A leucine on a short helix near the C-terminus of the target, ribosome maturation factor RimM from Bacteroidota, offered a nonpolar foothold to both helices of a 65-residue minibinder. Around it lay tyrosines, prolines and other leucines, bordered by acidic side chains. All structures were computed, and whether a mutation strengthened, weakened or preserved binding was likewise calculated, not measured.

Target sequence: MKKDDCFYFGKVIKTHGIKGEISIRIDSDNPSDYSDIKFILLEINNKLIPFFIDSLKINQNKAYVAIQDMKTIEGAMELVGYEIYLPLDQLPKLIGNKFYYHEVPGFKVIDKTYGLLGTIDRVLEYPNQAVFQVFYKDKEVLIPIQDEVILKLNRKTKTFEIDAPEGLIDLYLNS

Starting binder: MDDERDDDDDRDERERLKQEFIELLVEIIKLVRRLRRAGASKAAIRRAQSILMEELREVRDRINR

Folding the sequences together gives this model.
């Protein structure tokens, strides 16, 4: 599993108990969304190694994890300090106009005034603003991800309806 | 001089200019929002926006140079 297909989930903090459980920190605003995961990936020597889990007991941003076939505190101690990843498909499904940046490449962008601008090549993250990168008539068009700009996301048609600031599209076209 | 360094400097400057472009664009969006909330007319909003759009165009021109 490549790291680009995964997201950072947290870190193994310490052992828990004497039967090989571990305590982890979860880096999420909504840890309970992950109560049903079946495995975690630990980054060990620049590789993501799967560890299947028998149980996950979440309390706020911490969890106790029972790892399948892990029976000793000594085994659990070897895992302390490793960073934890999950596959992107384990992210909670979003509704309405909310989306993950990794899911939108290939989506169409339709402007209220200009019609179809093209498809999203990728999301570029500037320090204070993420943007859709779209190539329209061989011009790079950067569209701010802002509530005032994004009118509607249709996941079935993979389409964003937008209302770009007046003059912005013309400015890119006259580059 | 190292040609690789010159290429890296040009890429860095272009990326810095794109960041400046995006920052100005976000300020235009915020200005329009504030003016709409204040009940400004469409004409007043266009006038205020045009000043910042001129600055945005100048940064775009530097990006394309």
């Amino acid at each position: 599993m490549k790291k680009d297909d995964c997201f950072y989930f947290g870190k193994v903090i310490k052992t828990h108990g004497i039967k090989g459980e571990i305590s982890i920190r979860i880096d999420s605003d909504n840890p309970s969304d992950y109560s049903d995961i079946k495995f975690i990936l630990l980054e060990i020597n620049n590789k993501l190694i799967p560890f299947f889990i028998d149980s996950l007991k979440i309390n706020q941003n911490k969890a106790y994890v029972a790892i399948q076939d892990m029976k000793t505190i000594e085994g659990a101690m070897e895992l302390v300090g490793y960073e934890i990843y999950l596959p992107l498909d384990q992210l909670p499904k979003l509704i309405g106009n909310k989306f993950y940046y990794h899911e939108v490449p290939g989506f169409k962008v339709i402007d209220k005034t200009y019609g179809l601008l093209g498809t999203i090549d990728r999301v570029l993250e500037y320090p204070n603003q993420a943007v859709f990168q779209v190539f329209y008539k061989d011009k790079e068009v950067l569209i701010p991800i802002q509530d005032e700009v994004i009118l509607k996301l249709n996941r079935k048609t993979k389409t964003f309806e937008i209302d770009a600031p007046e003059g912005l599209i013309d400015l890119y076209l006259n580059s | 001089m190292d040609d690789e360094r010159d290429d890296d400097d040009d890429r860095d400057e272009r990326e810095r200019l794109k960041q400046e472009f995006i920052e100005l664009l976000v300020e235009i969006i915020k200005l329009v929002r504030r003016l709409r909330r204040a009940g400004a007319s469409k004409a007043a909003i266009r006038r205020a926006q045009s000043i910042l759009m001129e600055e945005l165009r100048e940064v775009r021109d530097r990006i394309n140079r």

In the starting model, that leucine, Leu171, met binder residues Phe21, Leu56 and Arg60. The binder's first helix also laid Ile22, Leu25 and Ile29 along the site, while its Lys18, Arg33 and Arg46 paired with target Glu140, Glu148 and Glu166. Throughout, residues numbered above 65 belong to the target. Each design was compared with the baseline, the best design up to that point.

On the matter of Gln49Lys, binding was predicted to be unaffected. On the second helix, a hydrogen bond to the backbone of target Glu166 gave way to a salt bridge with the same residue, apparently an even trade.

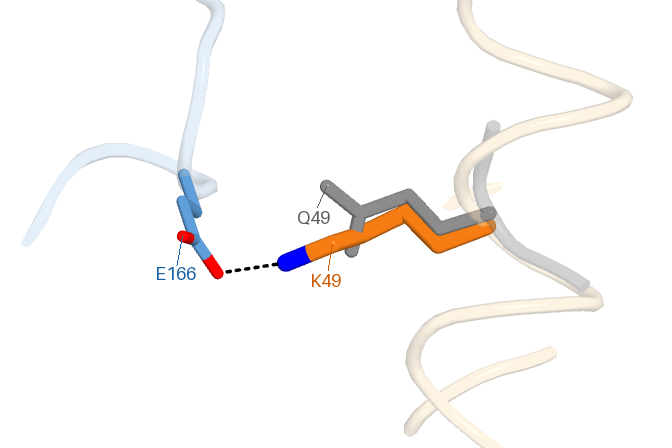
Gln49Lys beside target Glu166, with the old side chain in gray, the new in orange and the target in blue. These views use one predicted model apiece and draw its polar contacts as dashes; the text goes by what most predictions agree on, which may be fewer bonds.

For the Glu15Leu/Glu23Ile variant, computed affinity held steady. In the first helix, Leu15 rested on target Tyr126, which the glutamate had only grazed, while position 23 stayed unengaged. Binder Ile29 also reached Val149, but the extra packing brought no evident benefit.

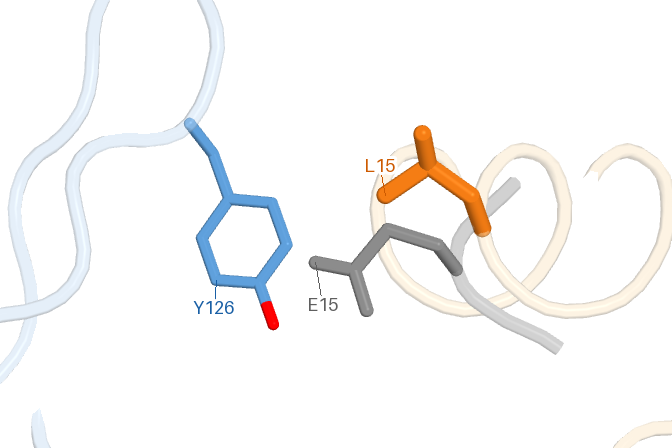
Glu15Leu beside target Tyr126.

No effect on affinity was expected from Glu23Thr/Asn64Gln. Position 23 again found no lasting partner. The longer Gln64, at the end of the second helix, lay against target Ser175 and hydrogen-bonded to it, though such a bond between chain ends may do little more than replace one to water.

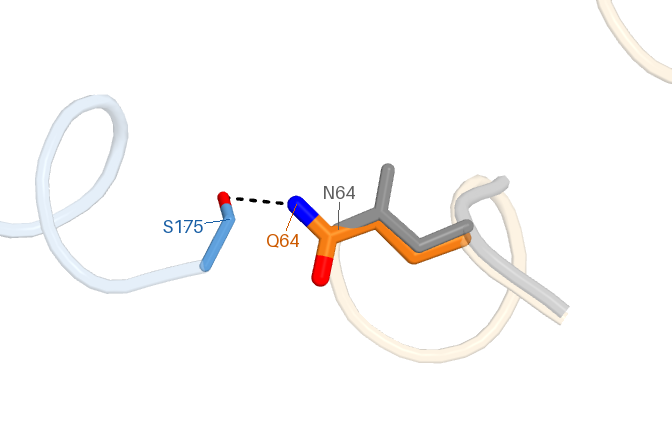
Asn64Gln beside target Ser175.

With Ile29Met/Arg57Phe, predicted binding was unchanged. Methionine kept the isoleucine's contacts with target Pro144, Glu148 and Pro165 and added Gln146. Phe57 settled on Leu171, which the arginine had merely brushed, and binder Met53 joined it. The site seemed to tolerate these nonpolar side chains without rewarding them.

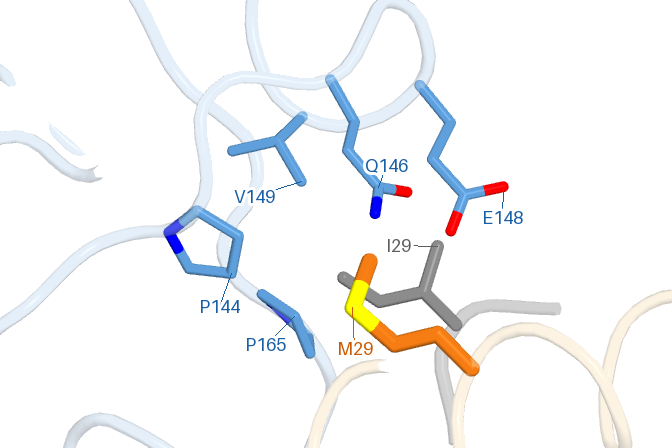
Ile29Met among target Pro144, Gln146, Glu148, Val149 and Pro165.

For Glu15Asp, modelled affinity stayed level. Shortening the acid removed its glancing contact with target Tyr126. Taken with the earlier leucine, this suggested that position 15 contributed little.

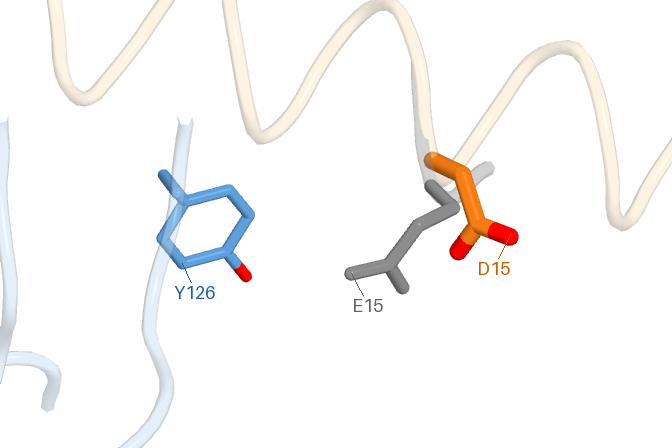
Glu15Asp near target Tyr126.

The expected effect of Arg60Ser on affinity was neutral. Arginine had lain against target Leu171 and Ser175 and hydrogen-bonded to the latter, whereas serine scarcely reached either. The flexible, charged side chain had probably gained little from those contacts.

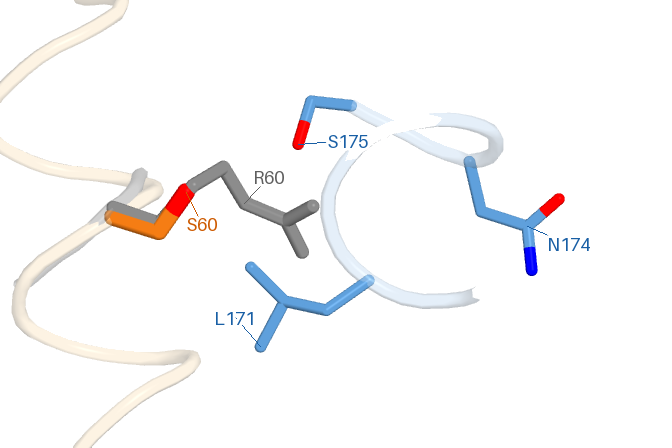
Arg60Ser near target Leu171, Asn174 and Ser175.

In the case of Ile29Lys/Arg46Tyr, predicted binding suffered severely. The binder could not be placed reliably, so there were no new contacts to interpret. Lysine put a charge where isoleucine had covered target Pro144 and Pro165, and tyrosine could not preserve the salt bridge to Glu166. Either change, or both, might have been responsible.

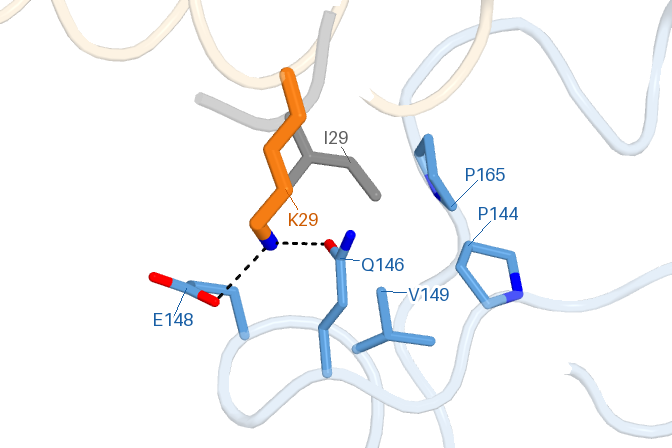
Ile29Lys with target Pro144, Gln146, Glu148, Val149 and Pro165.

For the Arg60Tyr variant, computed affinity improved greatly. Tyrosine retained the contacts with target Leu171 and Ser175, including the hydrogen bond, and also engaged Tyr172. A rigid aromatic ring plausibly covered this nonpolar patch as neither arginine nor serine could, which shows why a position indifferent to truncation can still be worth exploring. This design replaced the starting sequence as the baseline.

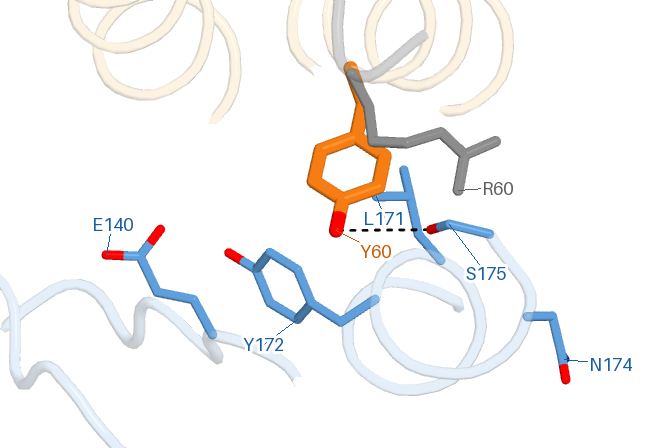
Arg60Tyr among target Glu140, Leu171, Tyr172, Asn174 and Ser175.

Ala48Val had no expected effect on affinity. Neither side chain at this second-helix position made sustained contact with the target, so the added bulk had no partner there.

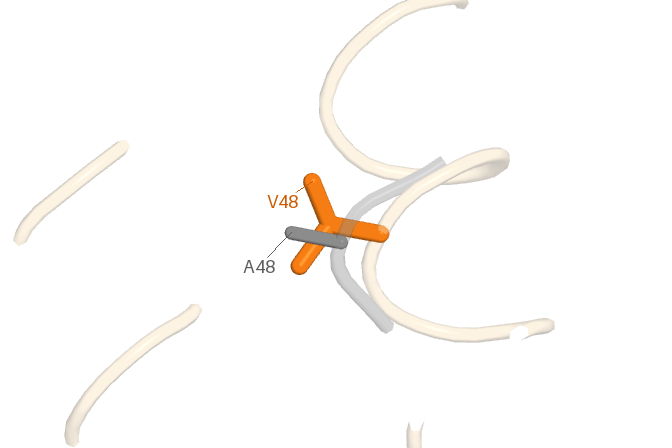
Ala48Val, with no target residue near enough to be drawn.

As for Lys30His, modelled binding was unaffected. The first-helix lysine had no stable partner, and histidine formed a hydrogen bond to target Gln146. The cost of stripping water from both polar groups may have cancelled the gain.

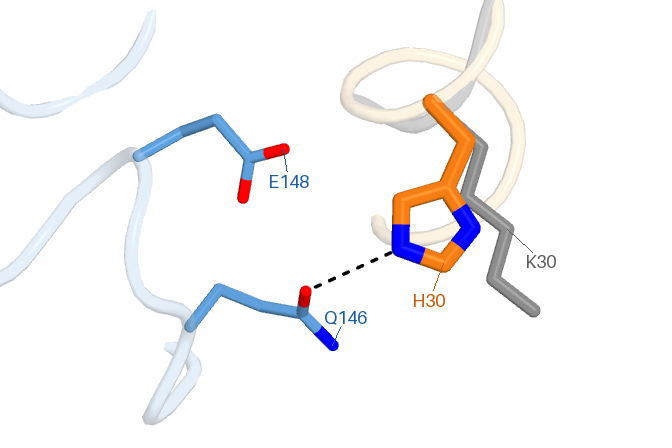
Lys30His near target Gln146 and Glu148.

For Lys18His/Tyr60Phe, predicted affinity declined sharply. His18 leaned on target Tyr126 but gave up the salt bridge to Glu140. Phe60 still covered Leu171, Tyr172 and Ser175 but, lacking a hydroxyl, lost the hydrogen bond to Ser175. The polar losses were a likely cause, although the two mutations could not be weighed separately.

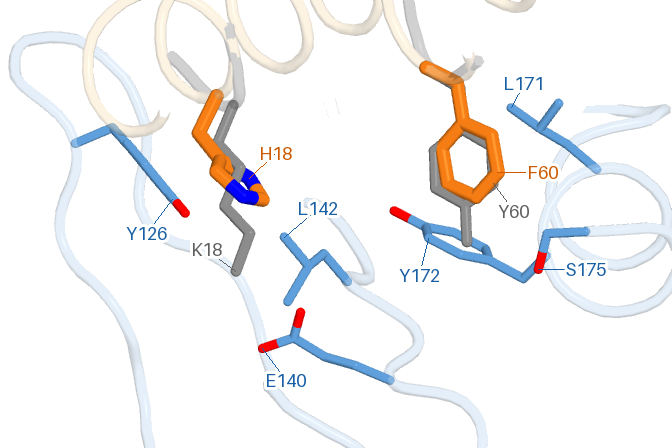
Tyr60Phe and Lys18His with target Tyr126, Glu140, Leu142, Leu171, Tyr172 and Ser175.

The computed effect of Met53Lys on affinity was detrimental. Methionine on the second helix had nestled against target Gly167, whereas lysine only skimmed Glu166. Binder Gln49 also lost its backbone hydrogen bond, although Leu25 gained contact with Pro165. Glycine permits a close approach, which presumably suited a nonpolar side chain better than a charged one.

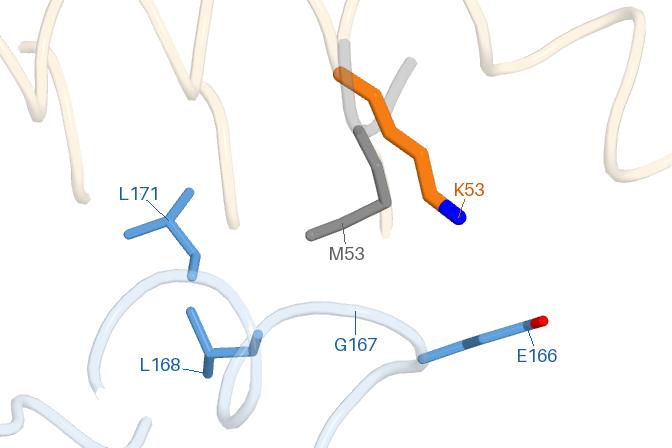
Met53Lys near target Glu166, Gly167, Leu168 and Leu171.

On the matter of Leu24Phe/Gln49Asn, binding was predicted to improve. The shorter Asn49 kept the hydrogen bond to the backbone of target Glu166, position 24 had no persistent target contact before or after, and binder Ile29 lost touch with Glu148. These contacts did not explain the gain, and neither mutation could be credited alone. Both joined Tyr60 in the new baseline.

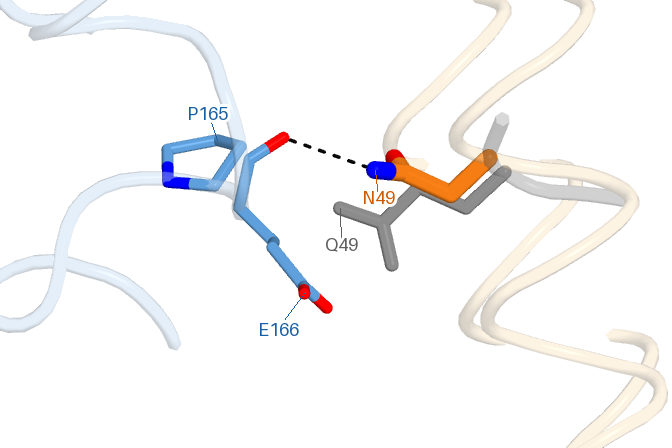
Gln49Asn beside target Pro165 and Glu166.

For Lys30His on this new background, computed affinity held steady. Unlike lysine, histidine rested against target Gln146 and hydrogen-bonded to it, but binder Arg33 lost its own bond to that residue, so one partner seemed simply to replace another. Ile29 meanwhile regained contact with Glu148.

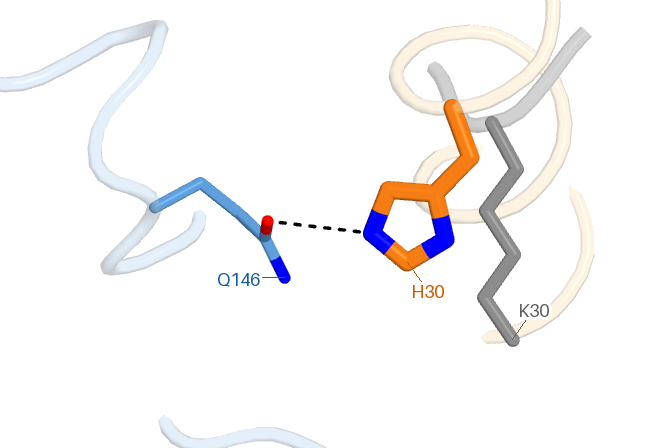
Lys30His beside target Gln146.

No change in affinity was expected from Gln19Val. Valine on the first helix met target Tyr126 and Pro127 just as glutamine had, implying that this contact did not depend on the amide.

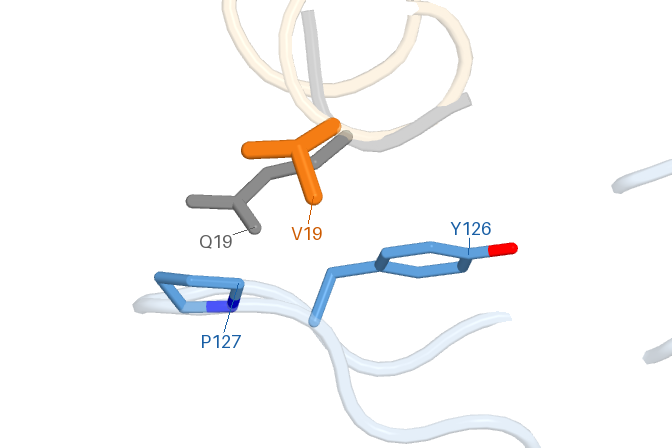
Gln19Val against target Tyr126 and Pro127.

With Asp8Pro, predicted binding was unaltered. Proline often disrupts a helix, but this position lay early in the first helix, ahead of the binding surface, and neither residue engaged the target.

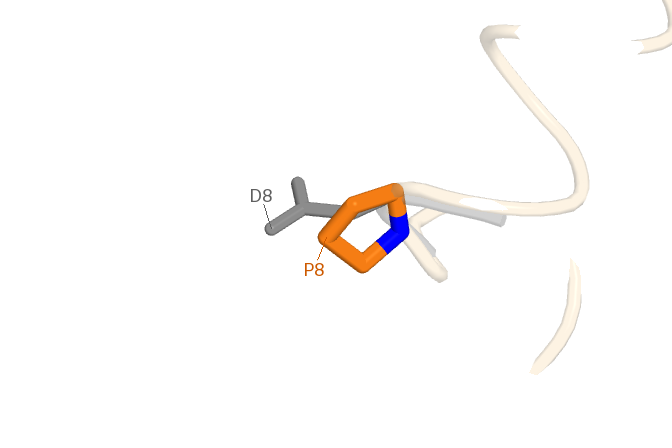
Asp8Pro, with no target residue close enough to appear.

For the Phe21Trp variant, modelled affinity declined. Tryptophan touched the same target residues, Leu171 and Tyr172, while farther along the helix Ile29 gained contact with Glu148 and Arg33 lost its hydrogen bond to Gln146. The larger ring may have nudged the helix out of a position that phenylalanine already fitted well.

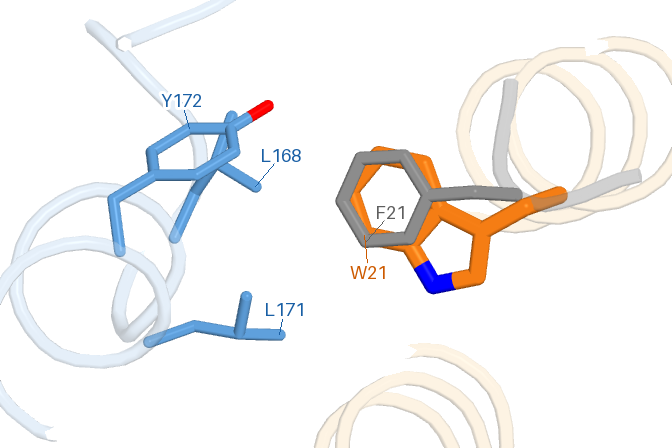
Phe21Trp among target Leu168, Leu171 and Tyr172.

The predicted effect of Leu25Ile/Asn49Arg on affinity was unfavorable. Ile25 still met target Pro144 and Leu168, and Arg49 lay along Glu166, exchanging the backbone hydrogen bond for a salt bridge. Elsewhere, binder Ile29 left Pro144 for Gln146 and Glu148, Arg33 lost its bond to Gln146, and Met53 gained contact with Gly167. Isoleucine's branching near the backbone or arginine's length could have shifted the interface, but neither was tested alone.

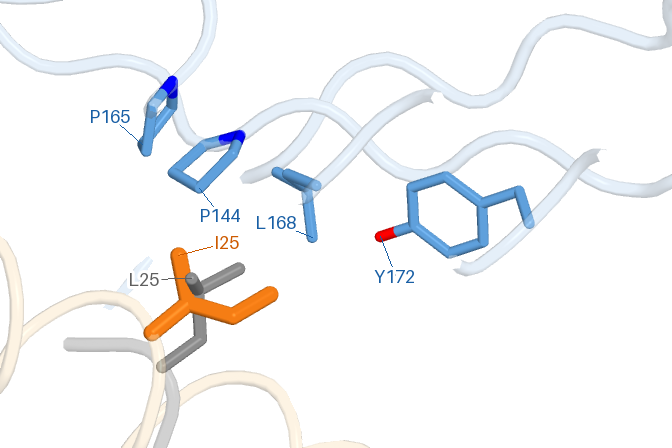
Leu25Ile among target Pro144, Pro165, Leu168 and Tyr172.

The best design overall therefore carried Leu24Phe/Gln49Asn/Arg60Tyr. Its interface was modelled with confidence, and it was predicted to bind far better than the starting design.

Final binder: MDDERDDDDDRDERERLKQEFIEFLVEIIKLVRRLRRAGASKAAIRRANSILMEELREVYDRINR

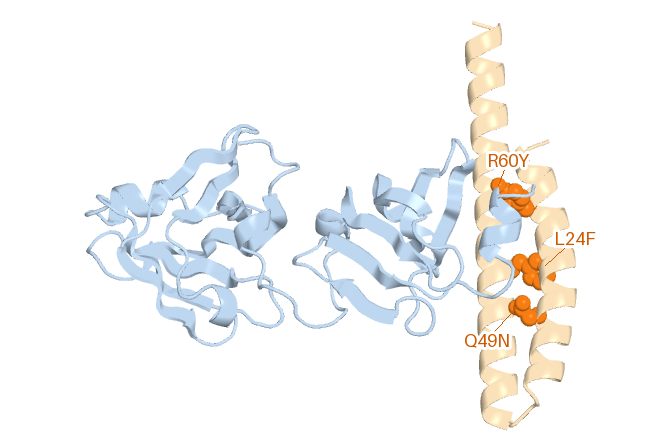
The whole final complex, with the target in pale blue, the binder in pale orange and the side chains that differ from the start as orange spheres.

For this target, the predictions favored aromatic cover over Leu171 and Tyr172: tyrosine at binder position 60, the only mutation shown to help by itself, and phenylalanine at 21, supported by Leu56. The nonpolar surface continued through Ile22 on target Tyr126, Val131 and Leu142, Leu25 on Pro144 and Leu168, isoleucine or methionine at 29 on Pro144 and Pro165, and Met53 on Leu168. Around it, binder Lys18, Arg33, Arg46 and Arg57 answered target Glu140, Glu148, Glu166 and Asp170, while Asn49, favored in company with Phe24, bonded to the Glu166 backbone.

The predictions argued against lysine at 53 and tryptophan at 21, and against Ile29Lys/Arg46Tyr, Lys18His/Tyr60Phe and Leu25Ile/Asn49Arg as pairs. Extra peripheral contacts from positions 15, 30 and 64 earned nothing evident. What the models preferred was a closely fitted, uncharged center, with basic side chains facing the target's acidic rim.